# Nanobody design against a bacterial HPr-rel-A system PqqD family protein

The starting design is a 119-residue nanobody that grips its target, a bacterial HPr-rel-A system PqqD family protein, mainly through CDR3. All structures and outcomes here are computed, and none has been confirmed by experiment.

Target sequence: MNDLLKTEITLTESGFLFDHTTGLTYSLNPTGRFIFRQLQDGKDAAGILKEIVDEFLVDEDTARKDLDDYFRQLKEMGLIDK

Starting nanobody: QVQLVESGGGLVQAGGSLRLSCTASGRTDILLKFAWFRQAPGKEREFLATVYWDSGGTYYMDSVKGRFTISRDKGKNTVYLQMDSLKPEDTAVYYCTAETKGRYAISYWGQGTQVTVSS

In silico complex, binder last:
Amino acid sequence: MNDLLKTEITLTESGFLFDHTTGLTYSLNPTGRFIFRQLQDGKDAAGILKEIVDEFLVDEDTARKDLDDYFRQLKEMGLIDK
Amino acid sequence: QVQLVESGGGLVQAGGSLRLSCTASGRTDILLKFAWFRQAPGKEREFLATVYWDSGGTYYMDSVKGRFTISRDKGKNTVYLQMDSLKPEDTAVYYCTAETKGRYAISYWGQGTQVTVSS
Repeated sequence: MNDLLKTEITLTESGFLFDHTTGLTYSLNPTGRFIFRQLQDGKDAAGILKEIVDEFLVDEDTARKDLDDYFRQLKEMGLIDK
Repeated sequence: QVQLVESGGGLVQAGGSLRLSCTASGRTDILLKFAWFRQAPGKEREFLATVYWDSGGTYYMDSVKGRFTISRDKGKNTVYLQMDSLKPEDTAVYYCTAETKGRYAISYWGQGTQVTVSS
């Protein structure tokens, strides 16, 4: 089980994200969805960063900054562990 | 965190009008745009209209263009959907959404408000 990700979260094909513990619903844009899939697959931040660079052909410094911001958002929402 | 509360739904006769409200609370400074969706029984959620929080720019799907008007009041942290010339086909649960700024945007969803249009 991925320690970063709560076990009571469902992500649909269309990008809907359901937190079954809180009952709250979110949706993710396509790029955010790609990142969240990597979390569900058990990748750590370094592995996710590599997938971002490969998939989106973005420079590593930009990808790192964007990923840190994304994790901060997810943490504030209670969707990943502190 | 951002919370969205829809209101203004109800029962209305065909040809009538209804105004939905969506009030946002929490970290609204991180929001880029708001949108309205609806979901009729047995159907998928349908995007209707969006308004950009800072600019006020809008976009509408053809199915509601000319009948529905989205607007916002930043002073009240509220987005509206004015629905005119309502048809029974507009019967659905209406959802307000708010999308965050940034490359990996996340959208918050309200719990929805029921609109029922009778013949």

Numbering is sequential along each chain, with no antibody scheme, so positions from 100 upward always belong to the binder.

Arg103 forms a salt bridge with target Asp66, Thr100 hydrogen-bonds to target Gln73, and Tyr104 and Ile106 rest against target Tyr70 and its neighbours. Ala105, Ser107 and framework Trp109 pair backbone to backbone with target Asn29, Ser27 and Thr25, while Tyr108 covers target Tyr26 and Met77. Binder Gln1 and Arg45 reach target Met77 and Phe16, respectively.

## 1. R103K and Y104P

Against the target, R103K with Y104P makes for a better predicted binder, and both carry forward. Lys103 still touches target Asp66 but loses the salt bridge, and its backbone hydrogen bonding shifts from target Asn29 and Thr31 to Asp69. Pro104 keeps tyrosine's contacts with target Thr31, Gly32, Ile35 and Tyr70, leaves Asp66 and adds a backbone hydrogen bond to Gln73. Ala105 loses its bond to target Asn29. Proline may stiffen the loop in a useful shape, though this variant cannot separate the mutations.

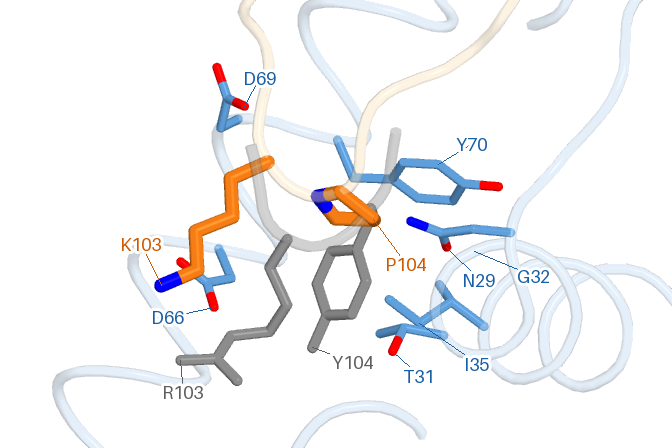
R103K and Y104P near target Asp66, Asp69 and Tyr70, with old side chains gray, new ones orange and target residues blue. In every panel, a dashed line is a polar contact in that particular model; a bond that most other predictions lack is treated as absent in the text.

## 2. Y108W

In a word, the prediction for Y108W is worse, by a wide margin. Tyr108 lies against target Tyr26 and Met77, whereas the tryptophan variant cannot be placed reliably. The larger ring may not fit there.

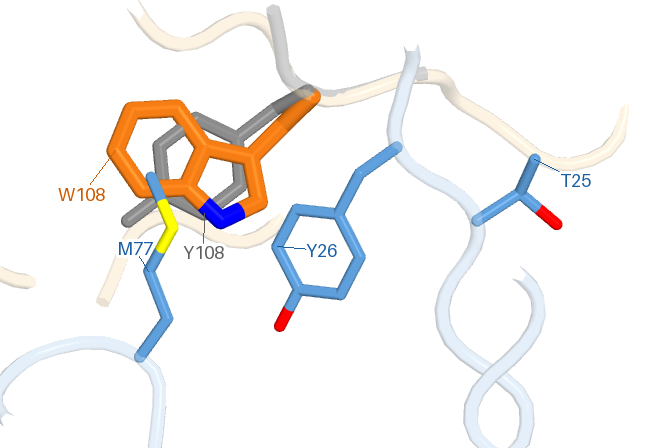
Y108W overlaid on the earlier pose, beside target Tyr26 and Met77.

## 3. R27Y

R27Y registers as a possible affinity gain and joins the running best. In the binder's CDR1, Arg27 only grazes target Glu76, and Tyr27 makes no consistent target contact. The contacts do not explain the gain.

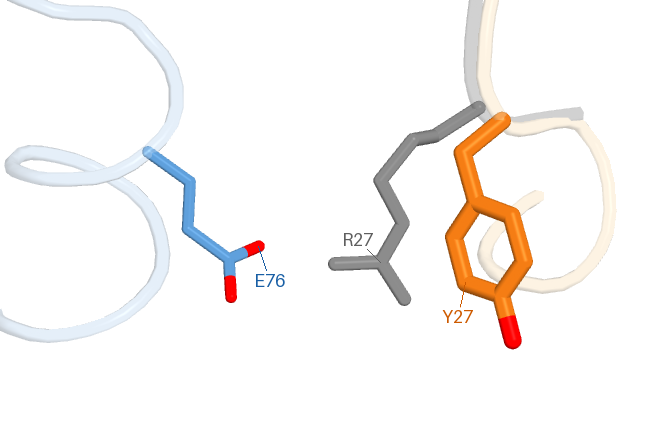
R27Y with target Glu76.

## 4. G102S and S107G

G102S with S107G leaves the nanobody a much weaker binder in the model, with no dependable pose. Beforehand, Gly102 skims target Asp69 and Gln73, and Ser107 pairs with the backbone of target Ser27. Serine could crowd the first site, or glycine could loosen the pairing.

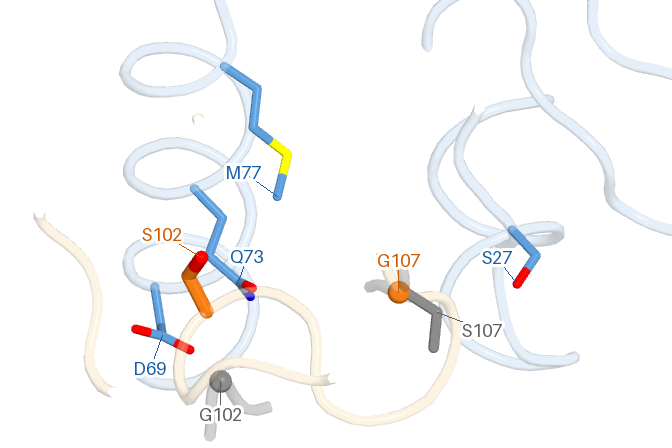
G102S and S107G overlaid on the earlier pose, with target Ser27, Asp69 and Gln73.

## 5. P104T

P104T is predicted to bind far more loosely than the running best. Threonine retains target Thr31, Tyr70 and the bond to Gln73, but loses Gly32 and Ile35. The Lys103 backbone switches from target Asp69 to Asn29. Proline's ring appears both to fill this spot and to position its neighbour.

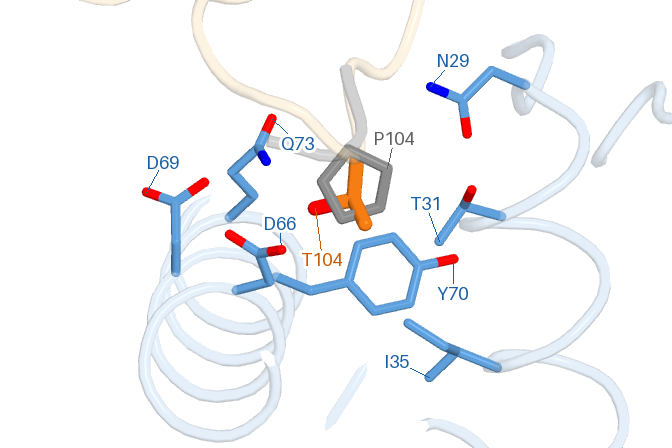
P104T among target Thr31, Ile35, Tyr70 and Gln73.

## 6. P104Y

With P104Y, modelled target engagement is greatly reduced. The restored tyrosine touches everything proline does, plus target Asp66, and the original backbone bonds to target Asn29 and Thr31 return. However, those to target Gln73 and Asp69 disappear. Since Lys103 stays in place, this points to proline as a key part of the first variant's gain.

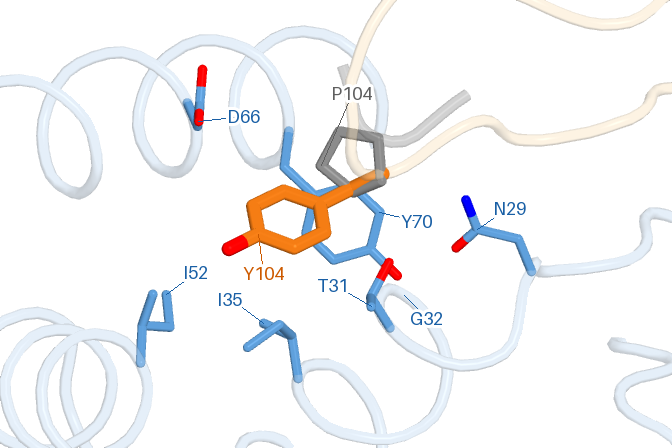
P104Y among target Thr31, Gly32, Ile35, Asp66 and Tyr70.

## 7. I106L and S107Y

I106L with S107Y makes for a far worse predicted binder, whose position is uncertain. Ile106 nestles among target Tyr26, Leu28, Tyr70, Gln73 and Met77. Leucine's different branching may fit that largely hydrophobic pocket poorly, or tyrosine may disturb the pairing with target Ser27.

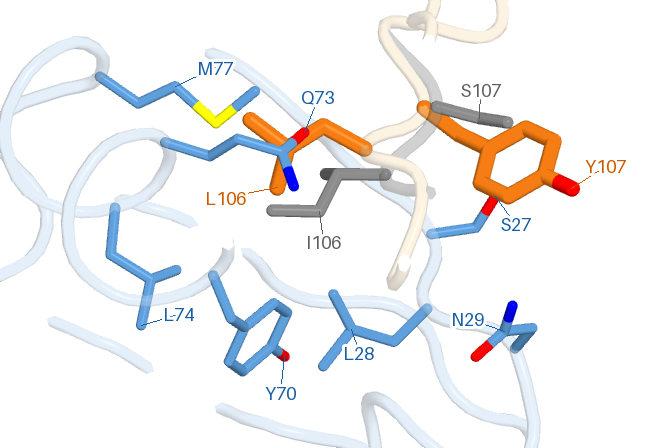
I106L and S107Y overlaid on the earlier pose, with target Ser27, Leu28, Tyr70 and Met77.

## 8. G102S and S107R

For G102S with S107R, the computed verdict is much worse, and no trustworthy complex emerges. Arginine adds bulk and charge where serine pairs with target Ser27. G102S, beside target Asp69 and Gln73, is shared with variant 4, making it a suspect, but it is not isolated.

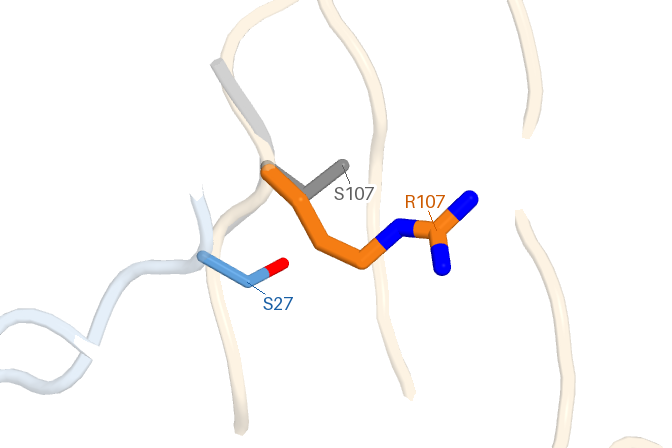
S107R overlaid on the earlier pose, beside target Ser27.

## 9. K103H and P104L

K103H with P104L signals a large predicted affinity loss, and the pose is unresolved. The pair removes both the lysine beside target Asp66 and the proline against target Ile35 and Tyr70. Less positive charge and a freer backbone are both plausible causes.

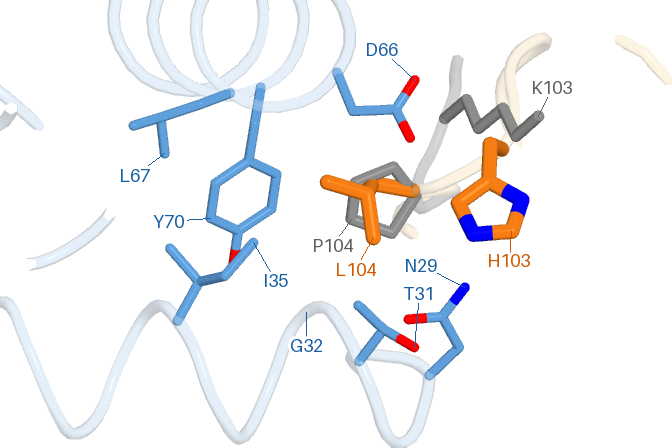
K103H and P104L near target Ile35, Asp66 and Tyr70.

## 10. Y108I

Y108I leaves the nanobody a stronger predicted binder and is kept. Isoleucine touches target Tyr26 and Met77, just as tyrosine does, while Ile106 lets go of Met77. A compact, β-branched side chain may suit this hydrophobic patch and the extended backbone better than a ring.

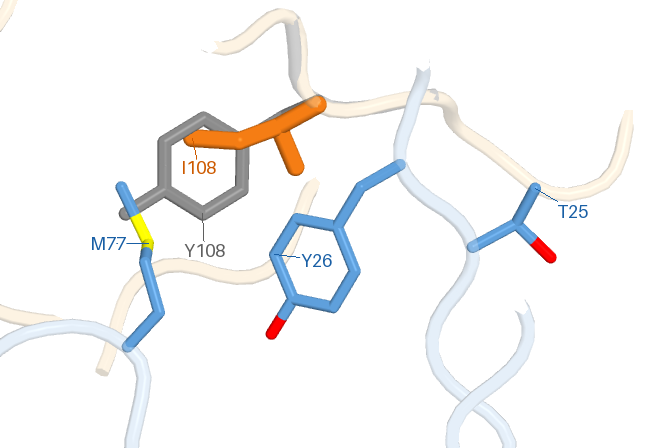
Y108I beside target Tyr26 and Met77.

## 11. G102H and A105H

G102H with A105H is expected to bind much more loosely than the running best, and no convincing placement is found. Gly102 brushes target Asp69 and Gln73, and Ala105 brushes target Asn29 and Gln73. There may be too little space for one or both rings.

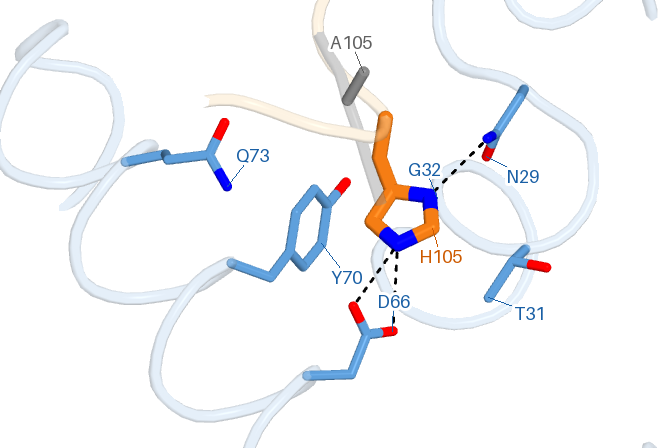
A105H near target Asn29, Tyr70 and Gln73.

## 12. S107H

Predicted engagement falls with S107H. Histidine preserves the backbone pairing with target Ser27 and also leans against that residue, while binder Ile30 reaches target Met77. These added contacts do not account for the loss.

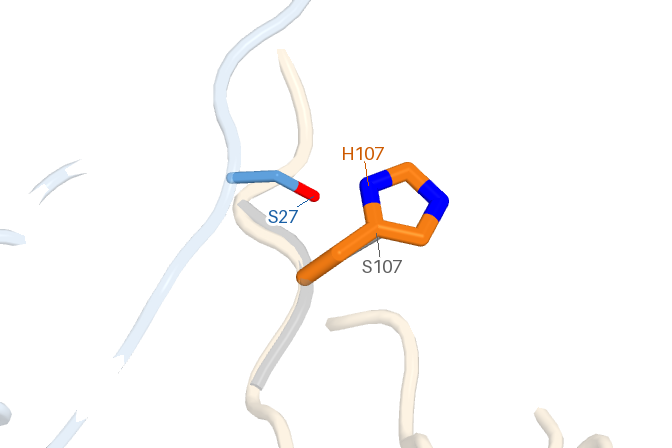
S107H next to target Ser27.

## 13. I108P

I108P makes for a far poorer binder in the prediction, with no settled pose. Isoleucine's contacts with target Tyr26 and Met77 lie between the backbone pairings of Ser107 and Trp109. Proline restricts the backbone and lacks an amide hydrogen, so it probably distorts this stretch.

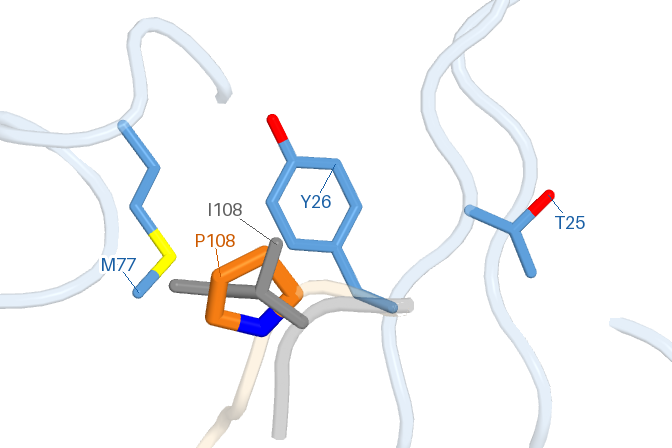
I108P near target Thr25, Tyr26 and Met77.

## 14. T100L

The computed result for T100L comes down to much worse. Leucine trades threonine's hydrogen bond to target Gln73 for nonpolar contact with Gln73 and Met77, and Lys103 comes away from target Asp66. A small polar group seems more useful here than extra hydrophobic surface.

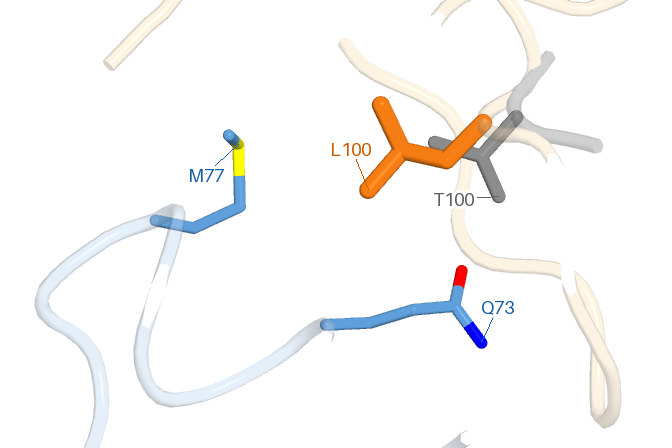
T100L beside target Gln73 and Met77.

## 15. T100N and K103R

T100N with K103R raises the prospect of an affinity loss in the model. Asn100 still hydrogen-bonds to target Gln73, Arg103 keeps lysine's contacts with target Asp66 and Asp69, and Ile106 regains target Met77. The contacts explain little, and neither mutation can be singled out.

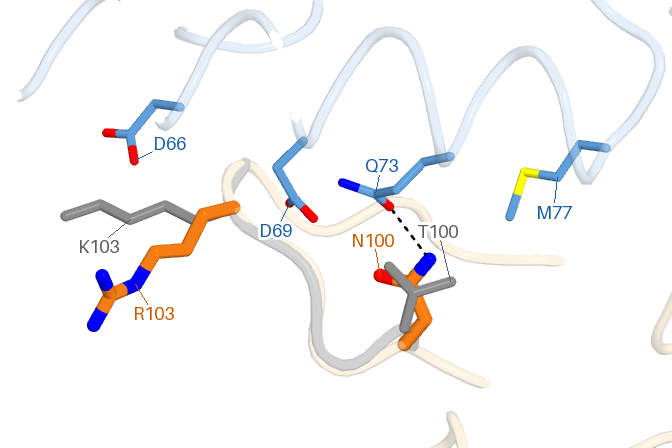
T100N and K103R with target Asp66, Asp69 and Gln73.

## 16. G102A

G102A leaves the nanobody a weaker predicted binder. Alanine presses against target Gln73, which glycine only skims, and Lys103 loses both target Asp66 and Asp69. Even a methyl group appears enough to shift this part of the loop.

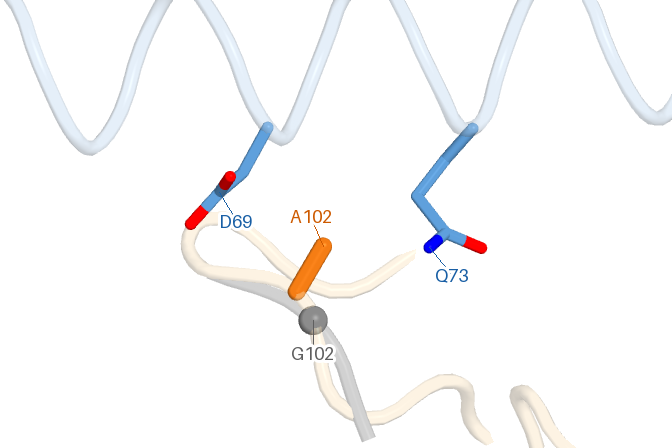
G102A beside target Asp69 and Gln73.

## 17. I108M

I108M is predicted to bind less tightly than the running best. Methionine still meets target Tyr26 and Met77, and binder Ile30 picks up target Glu76. With the same partners at position 108, the difference may lie in methionine's flexible, unbranched shape.

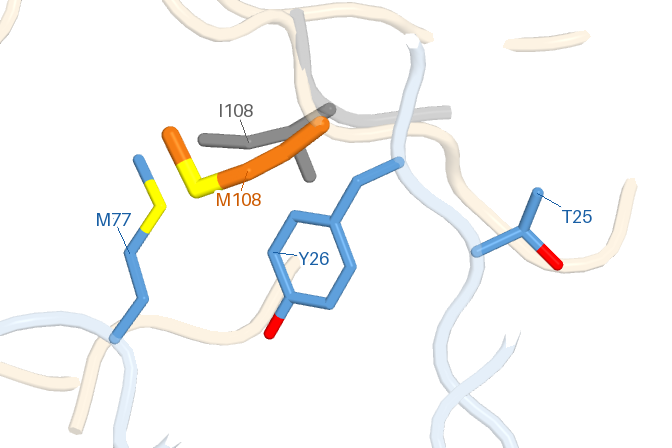
I108M beside target Tyr26 and Met77.

## 18. T100Q

Modelled engagement drops sharply with T100Q, and the complex has no reliable arrangement. Glutamine is polar, but may be too long to reproduce threonine's hydrogen bond to target Gln73.

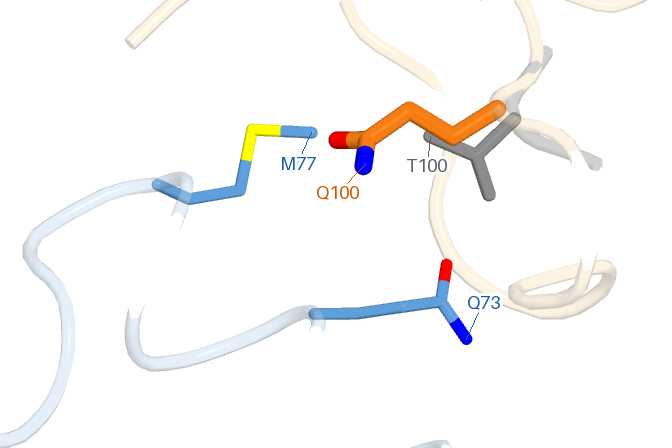
T100Q overlaid on the earlier pose, with target Gln73 and Met77.

## 19. G102Q and P104L

G102Q with P104L makes for a worse predicted binder. Gln102 makes fuller contact than glycine with target Asp69 and Gln73. Leu104 keeps target Thr31, Tyr70 and the Gln73 bond, and gains Asp66, but leaves Gly32 and Ile35. Lys103 loses its bond to target Asp69, as it also does with the single mutations at these positions.

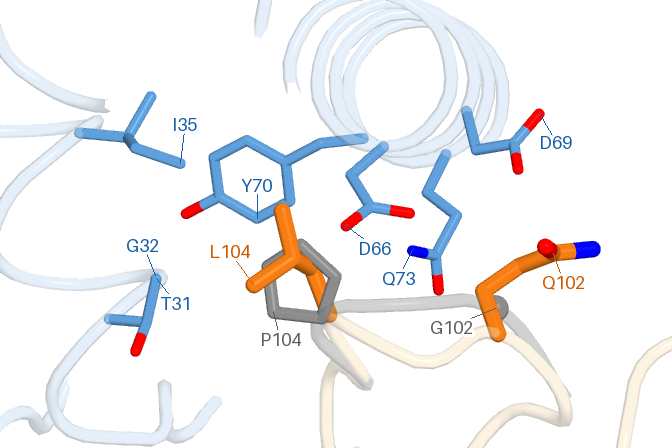
G102Q and P104L near target Ile35, Asp69, Tyr70 and Gln73.

## What the target wants from a binder

The best design overall is variant 10, carrying R27Y, R103K, Y104P and Y108I. It is predicted to bind far better than the start, with a confidently modelled interface.

Final nanobody: QVQLVESGGGLVQAGGSLRLSCTASGYTDILLKFAWFRQAPGKEREFLATVYWDSGGTYYMDSVKGRFTISRDKGKNTVYLQMDSLKPEDTAVYYCTAETKGKPAISIWGQGTQVTVSS

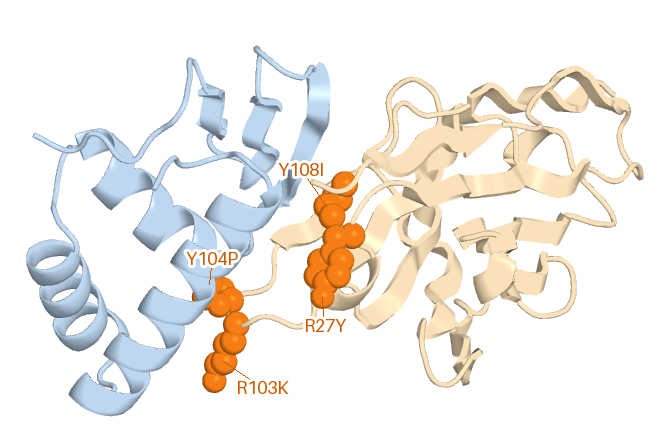
The final complex, with the target pale blue, the binder pale orange and side chains that differ from the start as orange spheres.

The predictions favor a compact CDR3 with proline at 104, against target Thr31, Gly32, Ile35 and Tyr70, and isoleucine at 108, over target Tyr26 and Met77. Position 100 does best with a short polar threonine facing target Gln73, and 102 with glycine. Lys103 sits beside target Asp66, though its own contribution is not isolated. Binder Tyr27 is favored for reasons the contacts leave open.

The rest of the modelled interface comes from Ile106, among target Tyr26, Leu28, Tyr70, Gln73 and Leu74, and from Ser107 and Trp109 pairing with the target strand. Binder Gln1, Gln3 and Arg45 add framework contacts which, like those of Trp109, are untested by mutation.

The predictions argue against replacing Pro104, enlarging positions 100, 102 or 107, and putting tryptophan, proline or methionine at 108. Extra contacts often accompany weaker predicted binding, so loop shape and backbone hydrogen-bond placement appear to matter more than added bulk.